# Tuning an antibody against a bacterial glycosyltransferase

The starting design is an antibody Fv modelled against a bacterial family 2 glycosyltransferase. All structures and binding effects here are computed predictions, not experimental findings.

Target: MPKISVLVAVYNTAEYLPQCLDSLLNQTLKDVEVVCVDDASTDDSLDILHQYAARDTRLKVIALDENRGQAHARNIGLSCATGDYIGFVDSDDWLGP

Starting design: VH: QVQLQQSGADLVRPGASVKLSCTASGFPLFLQSIHWVKQRPEQGLEWIGRIFPIIGETKYAPKFQDKATLTADTSSNTAYLQLSSLTSEDTAVYYCGRLTSETSWGQGTTLTVSS VL: DIVMTQSQKLMSTSVGDRVSITCKASQIVDNRLAWYQQKPGQSPKPLIYLASKRATGVPDRFTGSGSGTDFTLTINNVQSDDLADYFCLQYYNFPFTFGAGTKLELK

This is the structural model for those sequences.
């Protein structure tokens, strides 16, 4: 059971997404679940998410088939989160060490 | 590796109902949108609908609204297409699939409706 | 419903040729357009998604282009293995809809 679930709503943020994911997955706290909900992106966002998930089982990807906005995407991510604590991160943002 | 394994060919009588299955391996079906498609040789491909268990939604093409019922069993990682009041127009190959960058289709189930 | 029109039902070609298959949507679908290849007795095989991105394992001689309503699948240096039916799919709005298909055959 992860200690924290980090929920990331993703929509057309491919340019920033690797930096965001690297910051989340490379934290000192290894007991983390990262739940990414792709809100029907039209750029490389979903491809990037799948590449990361193939390399790291802590990353879960949910691909929506129509854009419904950030609040909806966050609620979907929250519904499958298993961590003791919930955090939200913007897909164009990142965390320092 | 991602796979969708569909149930075998079926022969049914007009007026009956049938339930076709699609079992996912390599991914949790609960987190994915699963689509169903009908194909007849001269009619091409027709999208029936999709089920998306985590969001709790099912969508149908209007043509199939009263014909098809989509369900899923997350414990068996299986999606189902139920077809009711079968007629000869329901004779077709039925596919399940994911329709994104990681697209994958099942092998198809041939349904024959005859008297 | 969004109607997807593939105006060419049958195209004849020769090995080594460049072929362009078109697909026109009755309404704007942005880049939510996919292309599939199907050979007799087989499931459809994904070729292109998001109008221009090749699916895994698809040779680079297959290219997708277009946006909005007008889309093209181009096959450069046609091989005998490319002889198949080709379908477009819009996945912008429900219900999702397919083109009627274009059959590619040898002259």
């Amino acid at each position: 059971m992860p200690k924290i679930s980090v929920l990331v709503a993703v929509y057309n943020t491919a340019e920033y997404l690797p930096q965001c994911l690297d910051s989340l997955l490379n934290q000192t706290l290894k007991d983390v679940e990262v739940v990414c909900v792709d809100d029907a992106s039209t750029d490389d966002s979903l491809d990037i998410l799948h590449q990361y998930a193939a390399r790291d089982t802590r990353l879960k990807v949910i691909a929506l088939d129509e854009n419904r906005g950030q609040a909806h995407a966050r609620n979907i991510g929250l519904s499958c989160a298993t961590g003791d604590y919930i955090g939200f991160v913007d897909s164009d943002d990142w965390l320092g060490p | 590796q991602v796979q969708l394994q569909q149930s075998g060919a079926d022969l049914v009588r007009p007026g009956a109902s049938v339930k076709l299955s699609c079992t996912a391996s390599g991914f949790p079906l609960f987190l994915q949108s699963i689509h169903w498609v009908k194909q007849r040789p001269e009619q091409g491909l027709e999208w029936i609908g999709r089920i998306f268990p985590i969001i709790g939604e099912t969508k149908y093409a209007p043509k199939f609204q009263d014909k098809a019922t989509l369900t899923a069993d997350t414990s068996s990682n299986t999606a189902y297409l139920q077809l009711s009041s079968l007629t000869s127009e329901d004779t077709a190959v039925y596919y399940c699939g994911r329709l994104t960058s990681e697209t994958s289709w099942g092998q198809g189930t041939t349904l024959t409706v005859s008297s | 419903d969004i109607v997807m029109t593939q105006s060419q039902k049958l195209m004849s070609t020769s090995v080594g040729d460049r072929v362009s298959i078109t697909c026109k949507a009755s309404q704007i679908v942005d880049n939510r357009l996919a292309w599939y290849q199907q050979k007799p007795g087989q499931s459809p095989k994904p070729l292109i998604y998001l109008a221009s991105k090749r699916a895994t394992g698809v040779p680079d001689r297959f290219t997708g282009s277009g946006s909005g309503t007008d889309f093209t699948l181009t096959i450069n240096n046609v091989q005998s293995d490319d002889l198949a039916d080709y379908f477009c799919l819009q996945y912008y709005n429900f219900p999702f809809t397919f083109g009627a298909g274009t059959k590619l055959e040898l002259k």

H: and L: mark heavy- and light-chain residues, numbered sequentially along each chain. Target residues have no prefix.

The heavy chain lays H:L31, H:F52, H:I54 and H:I55 on a greasy patch spanning I62, A63, L64, I76 and C80. Beside it, H:S33 and H:R50 hold the loop residue D65. The light chain meets the A40–T42 loop and the acidic helix residues D44 and D47. This is our first working design.

## Mutant 1

Are L:D30G and L:N31L predicted to raise or lower affinity?

Result: Neither; predicted affinity holds.

In CDR-L1, leucine cannot make asparagine's hydrogen bond to the T42 backbone and only grazes that residue, suggesting the bond is dispensable. L:30 has no lasting contact either way. The working design stays.

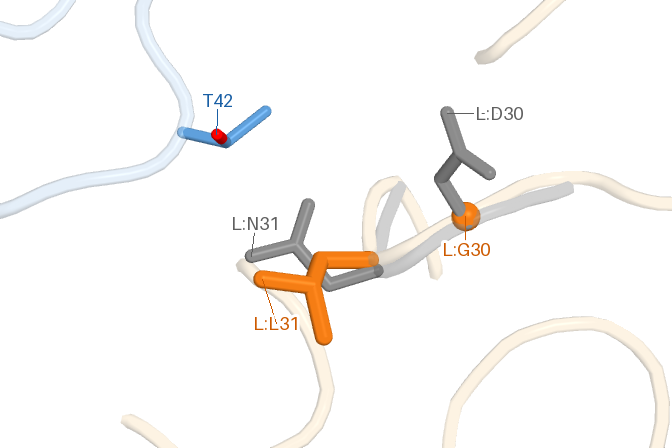
L:N31L and L:D30G near T42, with old side chains gray, new ones orange and target residues blue. In every panel, a dashed line is a polar contact in that particular model; only those that persist from model to model count as bonds in the text.

## Mutant 2

What do H:S33R, H:F52E, H:I55V and H:K59H do to the interaction?

Result: They are predicted to loosen it severely.

The model cannot place this mutant reliably. Arginine may crowd the spot where serine bonded to D65, while glutamate puts charge where a ring covered A63 and L64. None is kept.

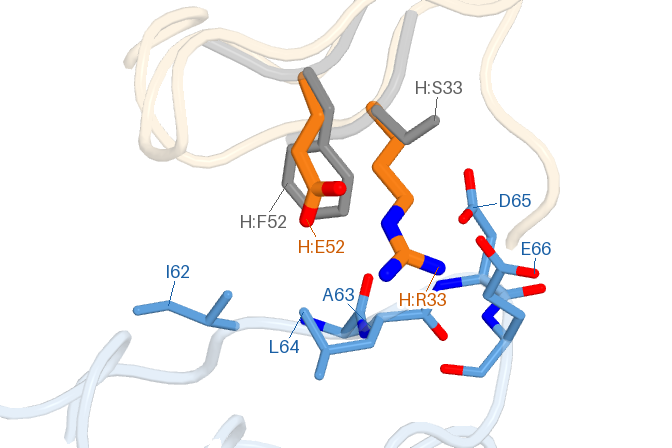
H:S33R and H:F52E by I62–E66, overlaid on the earlier pose.

## Mutant 3

Is predicted binding lost with H:S33L, H:E57S and L:R32Y?

Result: Yes, predicted binding falls sharply.

No dependable pose emerges. The original residues all made polar links: H:S33 to D65, H:E57 to R68, and L:R32 to the A40 and S41 backbone. Losing any could matter, and we discard the set.

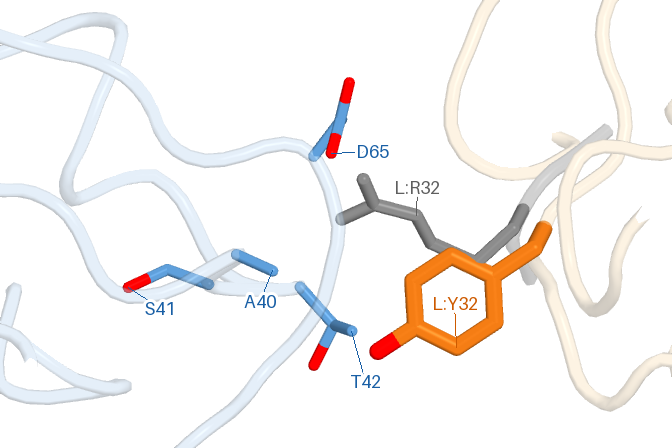
L:R32Y near A40, S41 and T42, overlaid on the earlier pose.

## Mutant 4

Are H:L31E, H:F52P and L:L50S expected to make the binder stickier?

Result: No, it is predicted to be less sticky.

H:E31 makes a backbone hydrogen bond with A63, but the old packing on I62 goes. H:P52 and L:S50 lose their predecessors' contacts with A63, L64 and T42. New polar bonds apparently cannot repay the lost packing, so we move on.

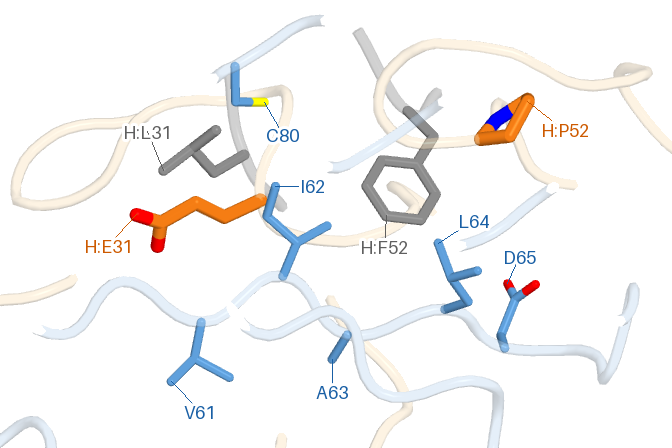
H:L31E and H:F52P beside V61–D65 and C80.

## Mutant 5

After H:L31F, H:Q32E and L:N31L, how does binding compare with the working design?

Result: It is predicted to be better.

The larger H:F31 keeps I62 and reaches C80, plausibly covering more of the greasy patch. H:E32 makes no steady contact, L:L31 rests on T42, and H:R50 gains a salt bridge to E66. This combination becomes the working design.

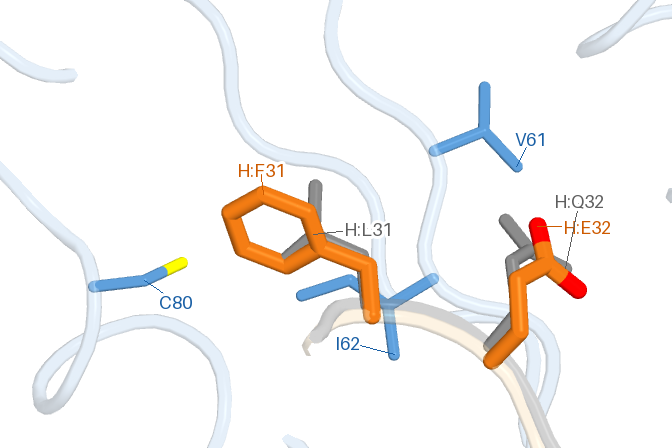
H:L31F and H:Q32E near V61, I62 and C80.

## Mutant 6

Are H:F52I and L:L31G predicted to raise or lower affinity?

Result: They are expected to lower it greatly.

The pose becomes uncertain. Isoleucine is hydrophobic but may not replace the flat ring lying against L64 and D65, and glycine leaves no side chain for T42. Both are dropped.

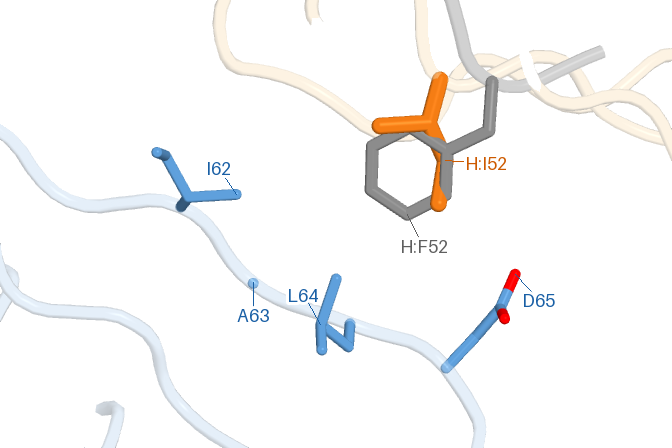
H:F52I beside I62–D65.

## Mutant 7

What do H:S101H and L:L50F do to the interaction?

Result: They loosen it in the model.

In CDR-H3, histidine loses serine's hydrogen bond to the target's H50. In CDR-L2, phenylalanine leaves T42 and merely brushes S41. The H:R50–E66 bridge also goes. These larger side chains may fit poorly, and neither stays.

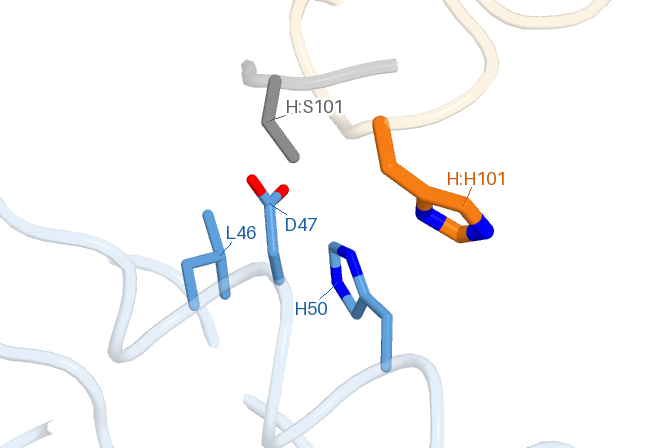
H:S101H near the target's L46, D47 and H50.

## Mutant 8

Is predicted binding lost with H:T100I and L:L31G?

Result: No, predicted binding improves.

In CDR-H3, threonine only skimmed A63, whereas isoleucine packs against D65, as L:F94 now does. That enclosure may outweigh L:G31 losing T42. Both mutations enter the working design. Glycine's tolerance here also points to H:F52I as the likelier problem in mutant 6.

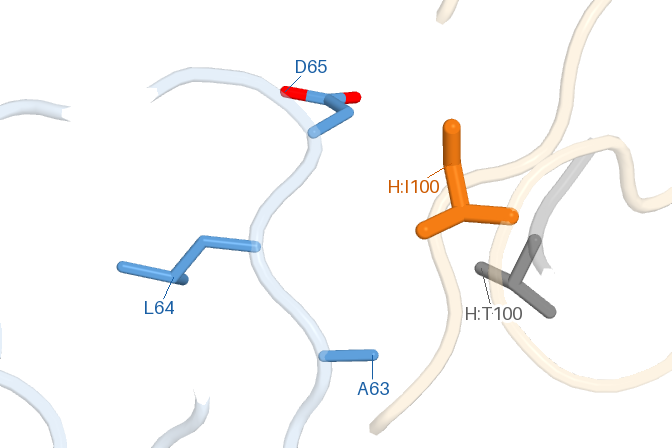
H:T100I beside A63, L64 and D65.

## Mutant 9

Are L:G31L, L:Y92N, L:N93D and L:F96W expected to make the binder stickier?

Result: Yes, it is predicted to be stickier.

Leucine restores packing on T42. In CDR-L3, the broader tryptophan presses on D65, which phenylalanine hardly reached, while L:92 and L:93 remain out of steady contact. A snugger fit at either target loop could explain the gain. All four carry forward.

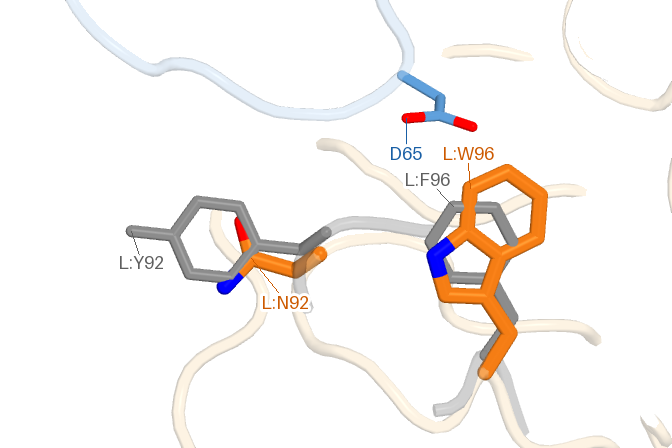
L:F96W and L:Y92N, shown with D65.

## Mutant 10

After H:P28T, H:F31L, H:I55D and H:I100T, how does binding compare with the working design?

Result: It is predicted to be comparable.

H:L31 gives up C80 but adds a backbone bond with A63. H:D55 and H:T100 retain only glancing contact with I76 and D65, and H:28 stays off the target. H:F52 picks up I62 and I76, perhaps compensating. The working design stands.

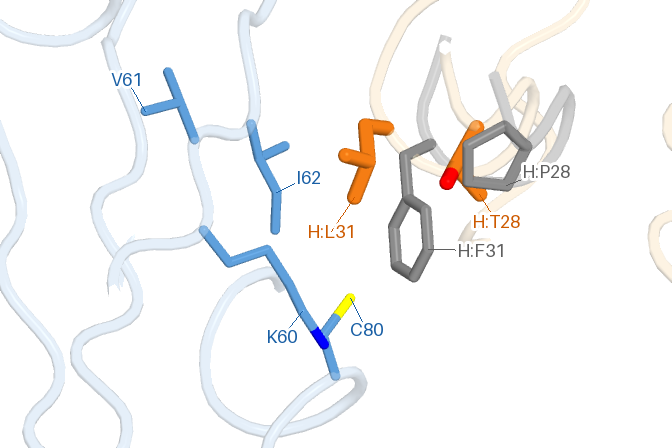
H:F31L and H:P28T near K60–I62 and C80.

## Mutant 11

Are H:I55L, L:L31K and L:F94P predicted to raise or lower affinity?

Result: They are expected to lower it substantially.

H:L55 and L:K31 still meet I76 and T42. Proline, however, loses the ring's packing on D65 and E66, and H:S33 and H:F52 also let go of D65. Disruption around that aspartate is a plausible cause. None is kept.

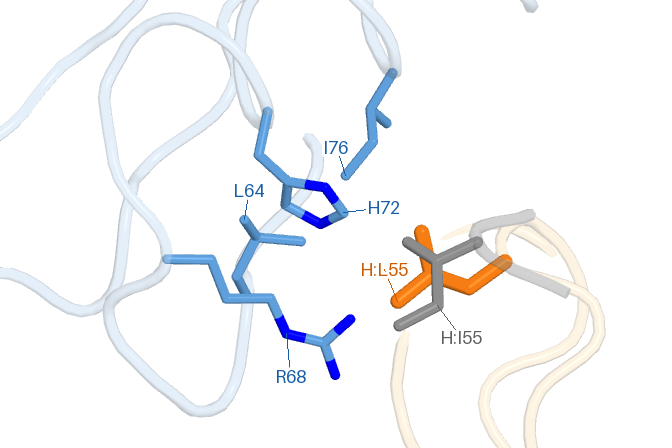
H:I55L among L64, R68, H72 and I76.

## Mutant 12

What do H:F52L, L:Y49L, L:Y91W and L:F94L do to the interaction?

Result: They are expected to loosen it drastically.

No trustworthy pose remains. Leucines replace two rings flanking D65 and the framework tyrosine that hydrogen-bonded to D47, while L:91, previously just brushing D65, grows. The effects cannot be separated, and the set is dropped.

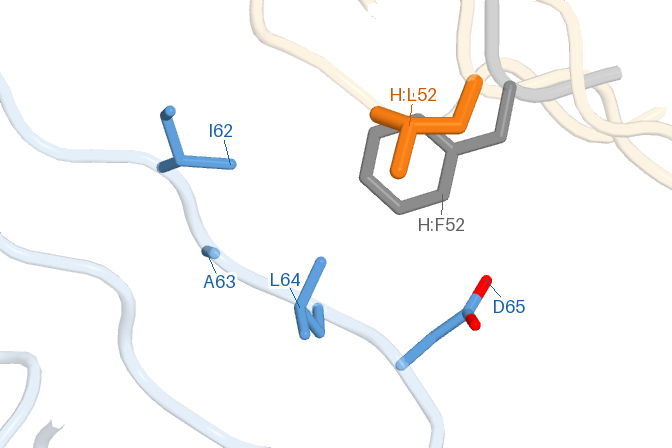
H:F52L beside I62–D65.

## Mutant 13

Is predicted binding lost with H:P28T and H:I55V?

Result: No, the model predicts a gain.

Valine packs on I76 as isoleucine did, and H:28 in CDR-H1 makes no steady contact before or after. The contacts do not explain the improvement. The pair joins the working design.

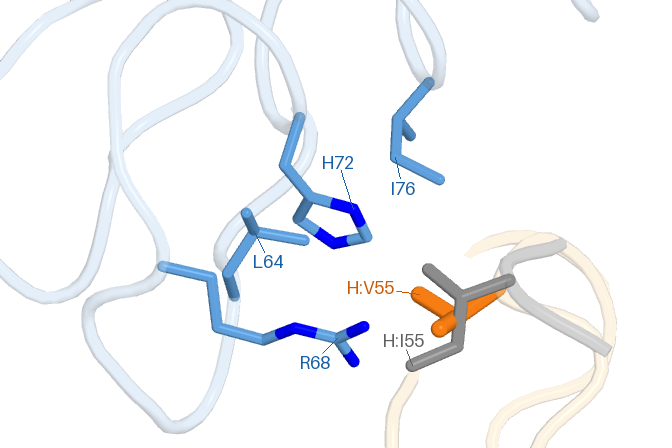
H:I55V among L64, R68, H72 and I76.

## Mutant 14

Are H:F52L, H:I54L and L:R32H expected to make the binder stickier?

Result: No, it is predicted to be far less sticky.

The model finds no convincing placement. The leucines reshape CDR-H2 where it covered L64, I62, I76 and C80, and histidine may be too short for arginine's bond to the A40 backbone. We keep the working design.

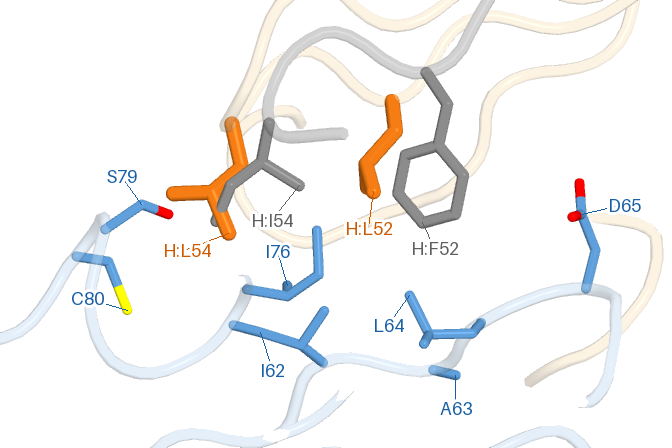
H:I54L and H:F52L by I62–D65, I76 and C80.

## Mutant 15

After H:I54W and L:Y49R, how does binding compare with the working design?

Result: It is predicted to be much worse.

Tryptophan bonds to the S79 backbone and keeps C80 but abandons I62 and I76, suggesting it is too bulky for isoleucine's niche. Arginine trades tyrosine's packing and hydrogen bond on D47 for a salt bridge. Packing on D65 thins too. Neither is adopted.

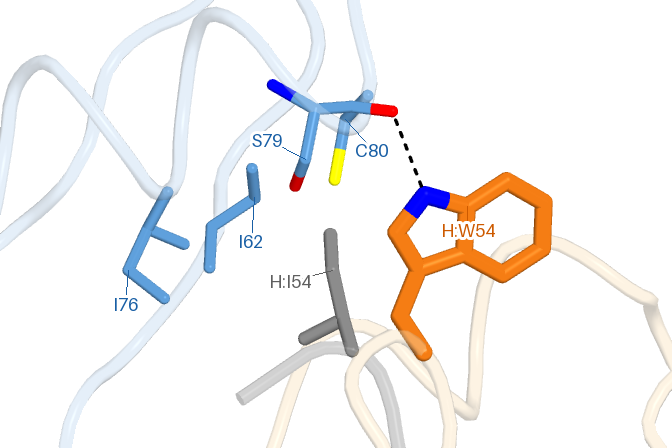
H:I54W near I62, I76, S79 and C80.

## Mutant 16

Are H:S33H and H:F52V predicted to raise or lower affinity?

Result: They are expected to lower it steeply.

The binding pose is unresolved. Histidine may crowd D65 where serine fitted closely, and valine offers L64 and D65 less surface than phenylalanine. Both are set aside.

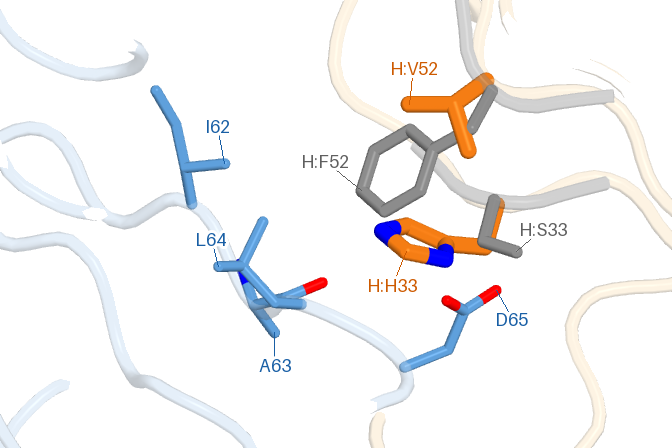
H:S33H and H:F52V by I62–D65, overlaid on the earlier pose.

## Mutant 17

What do H:S33K, H:I54L and H:V55Q do to the interaction?

Result: They are predicted to loosen it markedly.

The mutant has no reliable pose. Lysine could in principle pair with D65, but may need more room than serine's spot allows. The other mutations alter the CDR-H2 surface facing I76. The working design stays.

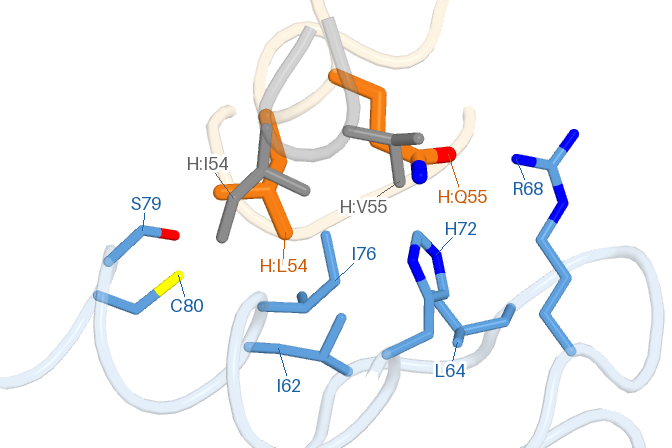
H:I54L and H:V55Q near I62, I76 and C80.

## What this target wants

The best design is mutant 13, predicted to bind far better than the start, with a confidently modelled interface. It carries H:P28T, H:L31F, H:Q32E, H:I55V, H:T100I, L:N31L, L:Y92N, L:N93D and L:F96W.

Final design: VH: QVQLQQSGADLVRPGASVKLSCTASGFTLFFESIHWVKQRPEQGLEWIGRIFPIVGETKYAPKFQDKATLTADTSSNTAYLQLSSLTSEDTAVYYCGRLISETSWGQGTTLTVSS VL: DIVMTQSQKLMSTSVGDRVSITCKASQIVDLRLAWYQQKPGQSPKPLIYLASKRATGVPDRFTGSGSGTDFTLTINNVQSDDLADYFCLQYNDFPWTFGAGTKLELK

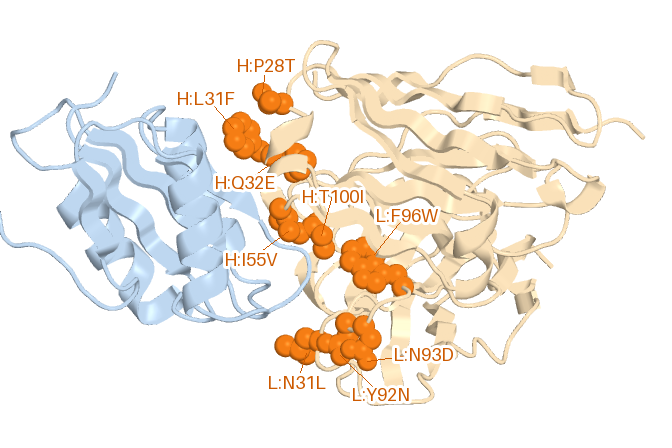
The final complex, with the target pale blue, the binder pale orange and changed side chains as orange spheres.

The predictions favor a close enclosure around D65 and E66: a small hydrogen-bond donor at H:33, arginine at H:50, and packing from H:F52, H:I100, L:F94 and L:W96. On the I62, I76 and C80 patch, they favor phenylalanine at H:31, isoleucine at H:54 and valine at H:55, though H:31 and H:55 show some latitude.

At the edges, the favored design keeps H:E57 paired with R68, L:R32 on the A40 backbone, L:L50 on T42, L:Y49 on D47, and L:K53 bridging D44 and D47. L:31 is more forgiving.

The models argue against enlarging H:S33, replacing H:F52 or H:I54, and removing the L:F94 ring. Every mutant doing so fared worse, though always alongside other mutations, so these position-level lessons remain inferences.